User: An arginine sits in a loop just ahead of a short strand on my target, an FHA domain-containing protein from Microbacteriaceae. How does a 91-residue minibinder meet that site?

The target: MRLPPAPVSYAIRIGSGDDIPLDVPVLLGRRPTVRGLDSGVAPRLLPVPSPTQEVSGTHLRIEQSGDAAVVTDLRSTNGTVVLRPGAQAVQLRPGESAVVLAGTVVEIGDGNIIEIIAAPIGDRREEGPE

The starting binder: SNIVESLKDVFLVALETGKGIYVALVTMEITRDEDGEWSGEILKSKLYNDKGEEYDLFKDLGLNDEDDREAFENEAIDAVIDNVVDEIEAQ

Here is the predicted structure of the unmutated complex.
Amino acid sequence: MRLPPAPVSYAIRIGSGDDIPLDVPVLLGRRPTVRGLDSGVAPRLLPVPSPTQEVSGTHLRIEQSGDAAVVTDLRSTNGTVVLRPGAQAVQLRPGESAVVLAGTVVEIGDGNIIEIIAAPIGDRREEGPE
Amino acid sequence: SNIVESLKDVFLVALETGKGIYVALVTMEITRDEDGEWSGEILKSKLYNDKGEEYDLFKDLGLNDEDDREAFENEAIDAVIDNVVDEIEAQ
């Protein structure tokens, strides 16, 4: 019997900061806000420095969906650049989402670099003893 | 003055302080008058730390007087208005 792939836990690292888990969606921006929050899981809001205001107020969302990390540009003014390992940089179109890999680097302006990090959550044996 | 556009909603706002980043859950009414001027009013607010624990703005953050509280609240209003205006202009 083939074991399923290990579940992973995604996190992000902003610059040289600590790892921030994607246990809830993360919104990054100069002054991030969420409108209309009522009954869903509240996202984590992470302000980033933007001395020249290259970063939009609410610039992008990063979230874990199942086994995938997903980056969504929230119609930012200056765009979201995604650099997957071994690939050329791609600028997301306004409102575009992209599935990304561990080691992906995301750039949003004013020197803000976000790295996508993954680690196994635990043993993959779903039917074995835990 | 006459109000030509009105929105009342719940907003989650991240605010940077001298003691770190805090999140406020605010019920806010924002309005635009006939002259195009935006304004906002906080109707309710709760402040949370990075662990989701509710914090008192004055007691826990050291915002010790009415001017500090007003400045904090005005920054939250400005952040919401900025994002609403950006949303409207992106349409």

Model: That arginine is target R31, which meets A79 and D82 on the binder's helix. The binder's first strand runs alongside the target, with V10, L12 and A14 making backbone hydrogen bonds to target G36, V34 and P32. Binder D9 and E87 form salt bridges with target R35. All structures and outcomes here are computed, with nothing measured in a lab.

User: Taking the best design so far as the incumbent, how does binding shift with A90Q?

Model: It is predicted not to shift, so the incumbent stays. On the helix, A90 only grazes target R75, while the longer glutamine rests against it. That added contact seems to count for little.

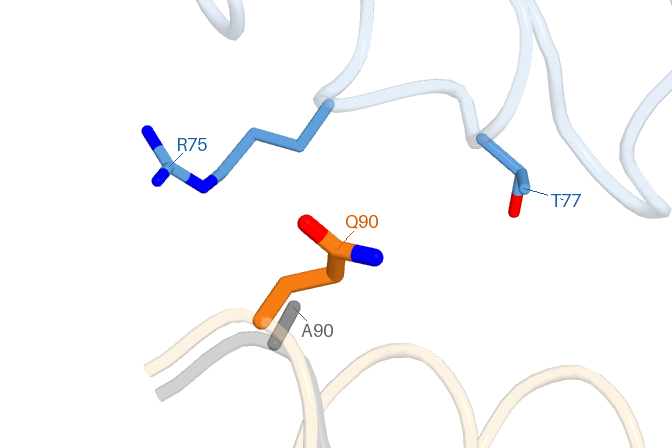
A90Q beside target R75 and T77, with the old side chain gray, the new one orange and target residues blue. Each close-up shows one of several predicted models, with close polar atoms joined by dashes; the text counts only contacts that most of the models share.

User: Is the D78K variant worse at binding than the incumbent?

Model: No, they are comparable in the prediction, and D78 stays. This helix aspartate hardly reaches target R31, whereas lysine lies against it. Any benefit from touching may be offset by bringing positive charges together.

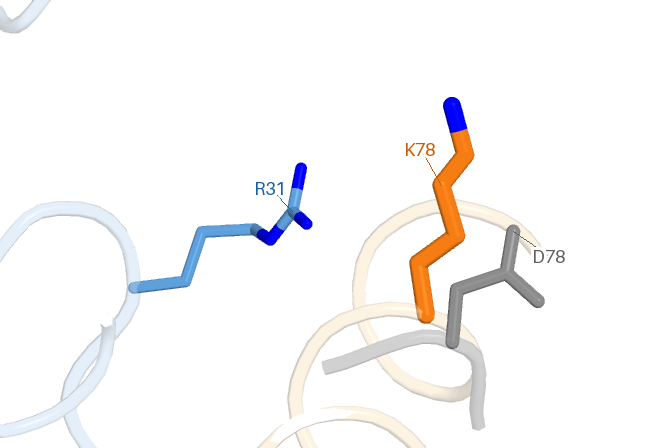
D78K beside target R31.

User: Does A14Y/A79E leave the binder binding any differently?

Model: Yes, far more weakly, by prediction. A14 on the first strand nestles against target L45 and P47, and helix residue A79 against target R31, but the variant has no reliable placement. Tyrosine may be too bulky for the alanine's space, though the pair cannot show which mutation is responsible.

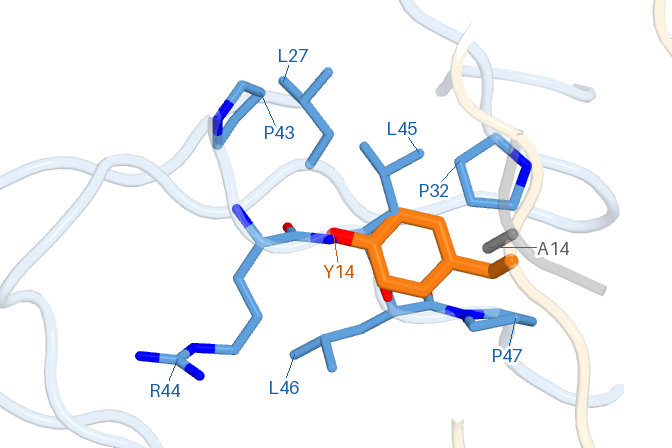
A14Y laid onto the earlier design's pose, with target L27, P32 and P43 through P47.

User: For binding, is L12M an upgrade or a downgrade?

Model: Neither; it is modelled as a sideways move and is not kept. Methionine preserves the strand's backbone bond to target V34 and leucine's contacts with target V34, L37, P43 and L45. It also reaches target A42, while binder D82 settles against target R31. This hydrophobic patch appears content with either greasy side chain.

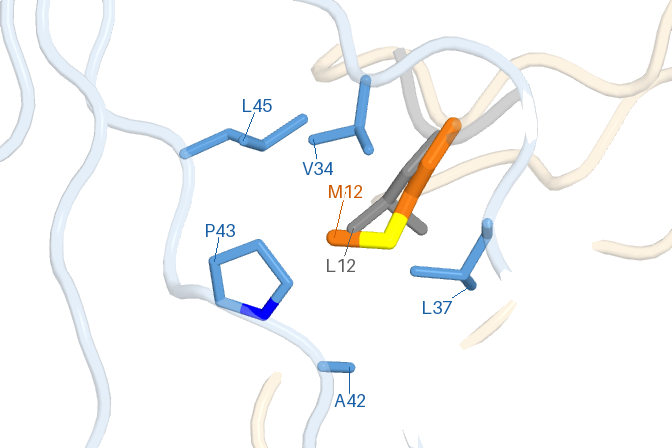
L12M among target V34, L37, A42, P43 and L45.

User: Does F11L/E75Q make a better or a worse binder?

Model: A far worse one, the prediction says. In the incumbent, F11 on the strand leans on target R35, and E75 on the helix brushes target R31. The variant cannot be positioned with confidence. Losing an aromatic face against one arginine could matter, as could losing a negative charge near the other.

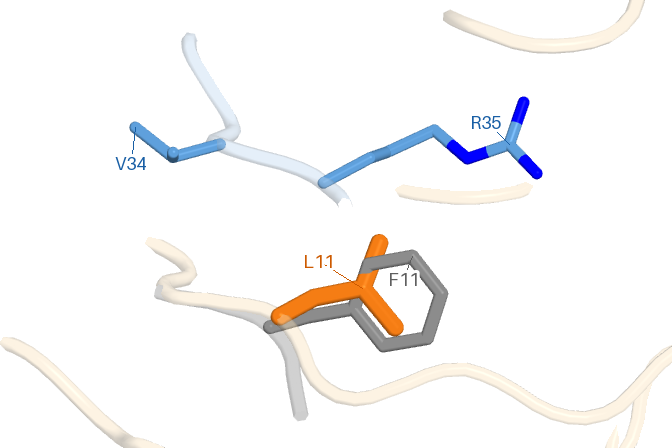
F11L beside target V34 and R35.

User: Does the A14H variant still hold onto the target as well as before?

Model: No, it is expected to hold on far less well. Alanine fits against target L45 and P47 while its backbone bonds to target P32, and histidine leaves no trustworthy arrangement. This mutation stands alone, suggesting that a ring here keeps the backbones from coming together.

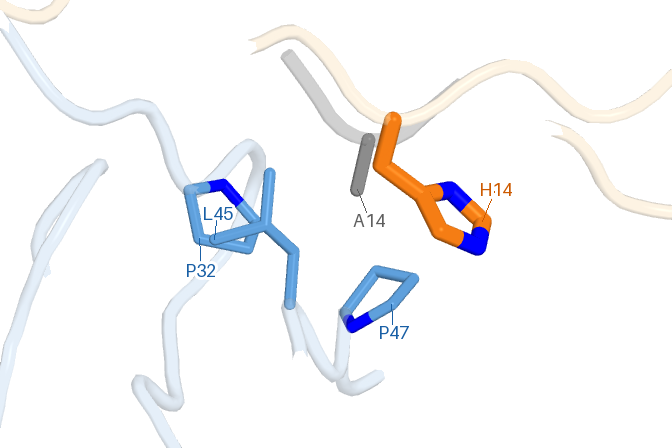
A14H beside target P32, L45 and P47.

User: How does binding shift if the binder takes on V13Y?

Model: It is predicted to weaken sharply. V13 sits on the first strand against target T33, and with tyrosine no dependable complex emerges. Valine is compact and suits a strand, whereas the large phenol may not fit.

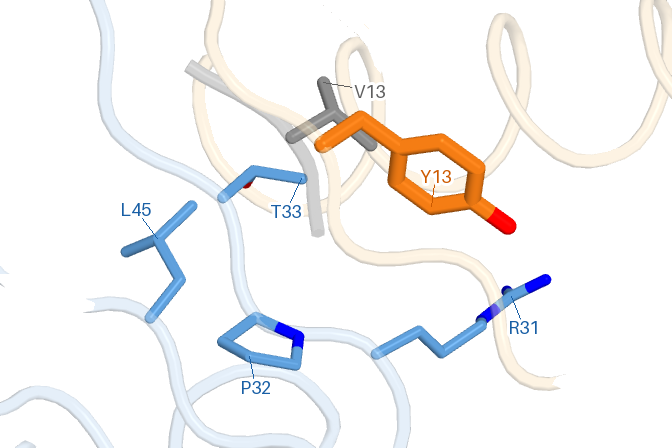
V13Y with target R31, P32, T33 and L45.

User: Is V13F worse at binding than the incumbent?

Model: Yes, far worse as computed. The valine's fit against target T33 again gives way to an uncertain placement. Phenylalanine lacks tyrosine's hydroxyl, so the ring's bulk looks like the shared problem.

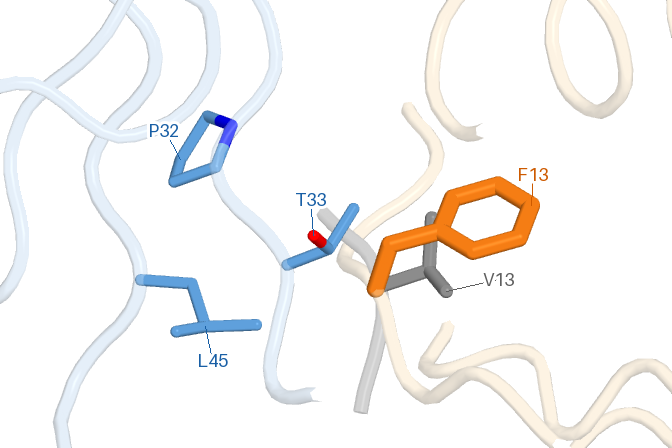
V13F with target P32, T33 and L45.

User: Does A79G make the binder bind any differently?

Model: Yes, more weakly in the prediction. A79 rests on target R31, while glycine only skims target R31 and T33. Elsewhere, binder F11 gains contact with target T33 as V13 loses it, and binder D78 gains a salt bridge to target R31. Removing the methyl group plausibly costs both packing and helix stability.

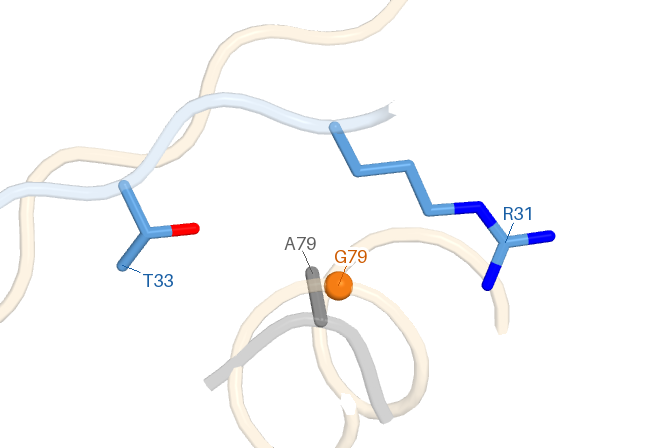
A79G near target R31 and T33.

User: Is V13W an upgrade or a downgrade for binding?

Model: A large predicted downgrade, so the starting design remains the incumbent. Where valine touches target T33, tryptophan yields no credible bound structure. It fares like tyrosine and phenylalanine, supporting the inference that room here is tight.

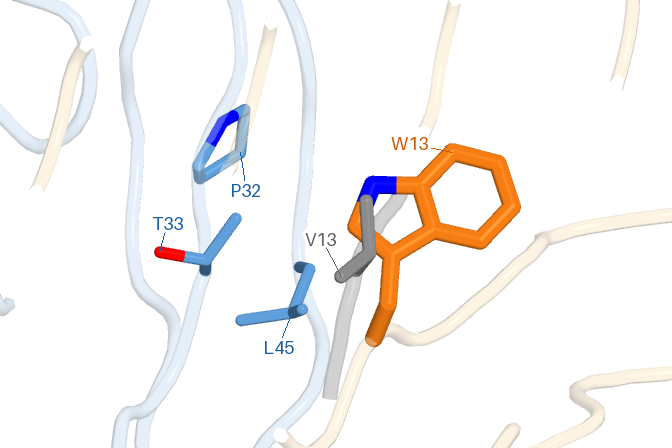
V13W with target P32, T33 and L45.

User: Does N83T turn this into a better or a worse binder?

Model: A far better binder by prediction, and it becomes the incumbent. On the helix, N83 hydrogen bonds to target T33 and T58 and to the backbone of target R31 and T58, and touches target T33 and G57. Threonine keeps only the packing against T33. Binder F11 now also meets that residue, while binder D9 stops packing against target R35 but retains its salt bridge.

The contacts do not readily explain so large a gain. Perhaps threonine fits with less strain, or buries less polar surface.

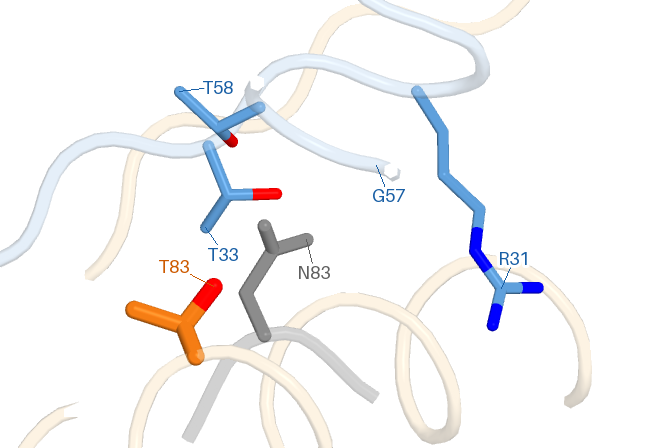
N83T among target R31, T33, G57 and T58.

User: With T83 in place, does D9S/V10A hold onto the target as well as before?

Model: No, its modelled hold is weaker, and the pair is dropped. On the strand, serine swaps the salt bridge to target R35 for a hydrogen bond. Alanine keeps the backbone bond to target G36, but binder L12 loses touch with target L45. The lost charge or alanine's lower preference for strands could each contribute.

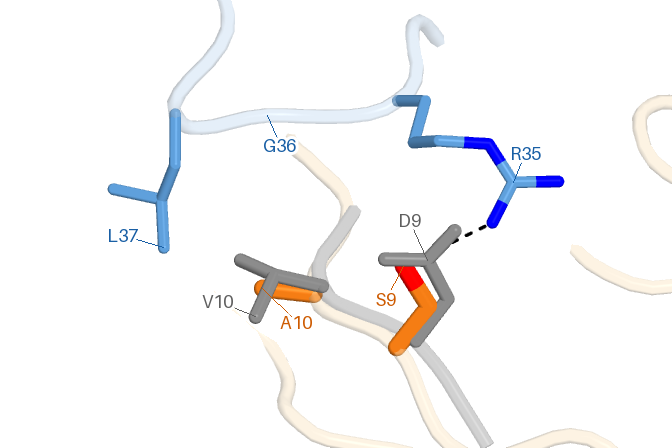
D9S/V10A beside target R35, G36 and L37.

User: How does binding shift with D82E/A90D?

Model: It is expected to strengthen, and both helix mutations join the incumbent. D82 forms a salt bridge with target R31, while the longer glutamate pairs with both R30 and R31. A90 by now rests against target R75, and aspartate adds a salt bridge to that contact. Both acids suit this arginine-rich surface, but neither can be credited alone.

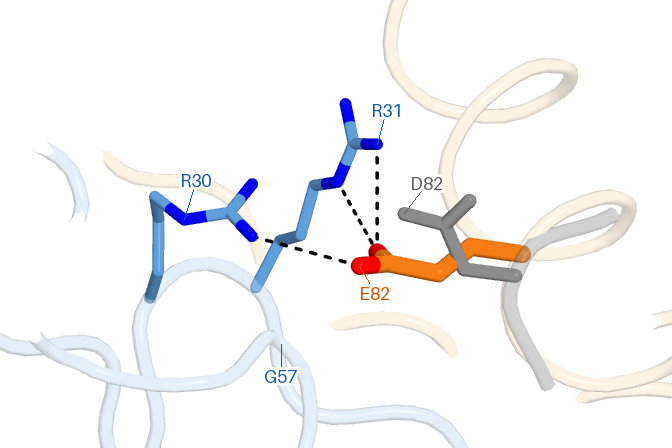
D82E with target R30, R31 and G57.

User: Is A76T/T83N worse at binding than this incumbent?

Model: Yes, it is computed to be worse. Helix position 76 makes no lasting target contact as either residue. The restored asparagine touches target T33, as threonine does, without its original hydrogen bonds. The earlier N83T result makes the reversal the likelier cause, though A76T could also unsettle the helix.

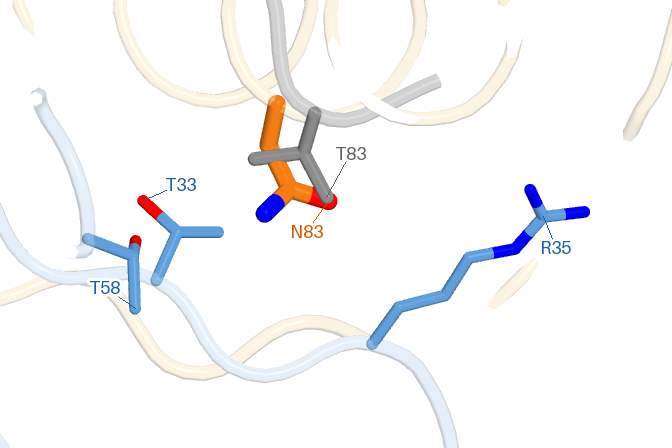
T83N near target T33, R35 and T58.

User: Does A14G/T83N leave binding any different?

Model: Yes, predicted binding is weaker. Glycine keeps the strand's backbone bond to target P32 but gives up alanine's packing against target P32, L45 and P47. Position 83 still meets target T33, while binder V13 and L15 lose their contacts with target T33 and R31, respectively. An unfilled space at 14 may hurt, but its effect cannot be separated from that of T83N.

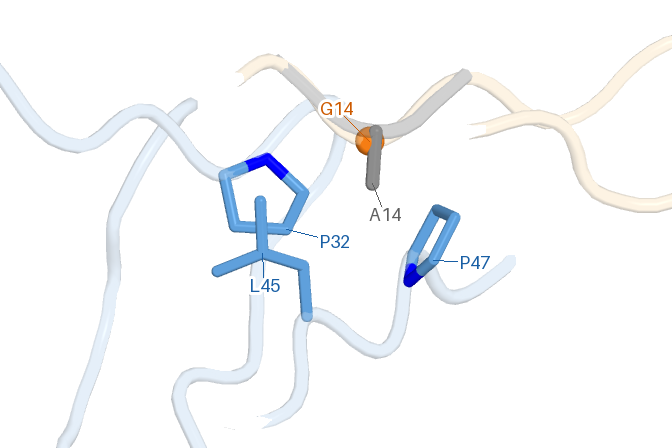
A14G beside target P32, L45 and P47.

User: For binding, is T83N/D90A an upgrade or a downgrade?

Model: A downgrade as modelled, so the incumbent stands. These helix positions still touch target T33 and R75, respectively, but alanine cannot form the salt bridge to R75, and binder V13 slips off target T33. Since T83N could account for the decline, the value of that bridge alone stays uncertain.

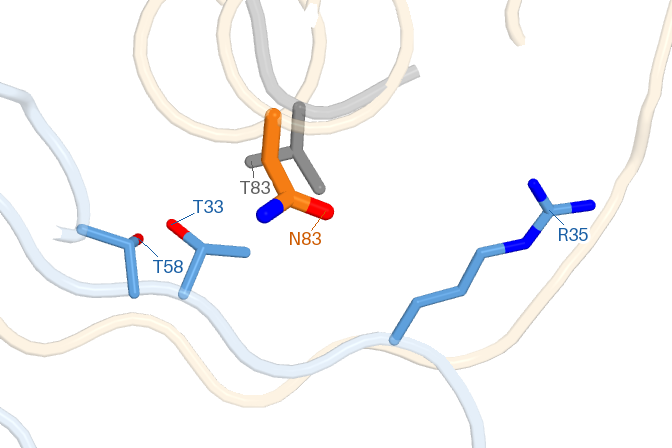
T83N with target T33, R35 and T58.

User: Does V10I make a better or a worse binder?

Model: Neither; predicted binding stays comparable, and V10 is retained. Both residues make the backbone bond to target G36, and isoleucine also reaches target L37. This strand position seems to work mainly through its backbone.

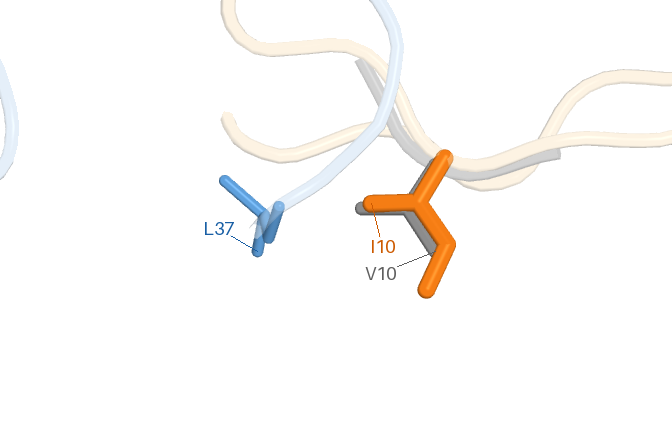
V10I beside target L37.

User: Which design comes out best overall?

Model: The one carrying D82E/N83T/A90D. It is predicted to bind far better than the start, with a confidently modelled interface.

Its sequence: SNIVESLKDVFLVALETGKGIYVALVTMEITRDEDGEWSGEILKSKLYNDKGEEYDLFKDLGLNDEDDREAFENEAIDAVIETVVDEIEDQ

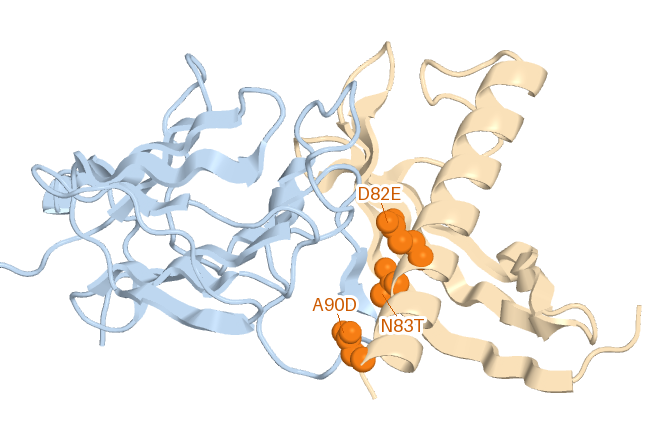
The final complex, with the target pale blue, the binder pale orange and the side chains changed by D82E/N83T/A90D as orange spheres.

User: What does this target want from a binder?

Model: The predictions favor a strand whose backbone at 10, 12 and 14 pairs with target G36, V34 and P32. Along it, they favor leucine or methionine at 12 for the hydrophobic patch, compact valine at 13 against target T33, and alanine at 14 against target L45 and P47. Binder D9 and F11 look worth keeping beside target R35, though each is changed only alongside another mutation.

On the helix, they favor alanine at 79 against target R31 and, most clearly, threonine over asparagine at 83. Acids face the target's arginines: E82 meets R30 and R31, and D90 meets R75, with support only as a pair, while the untested E87 meets R35.

They argue against aromatic rings at 13 or 14 and glycine at 79, and less surely against glycine at 14. Extra contact alone, as at 10, 12 or 78, brings no predicted gain.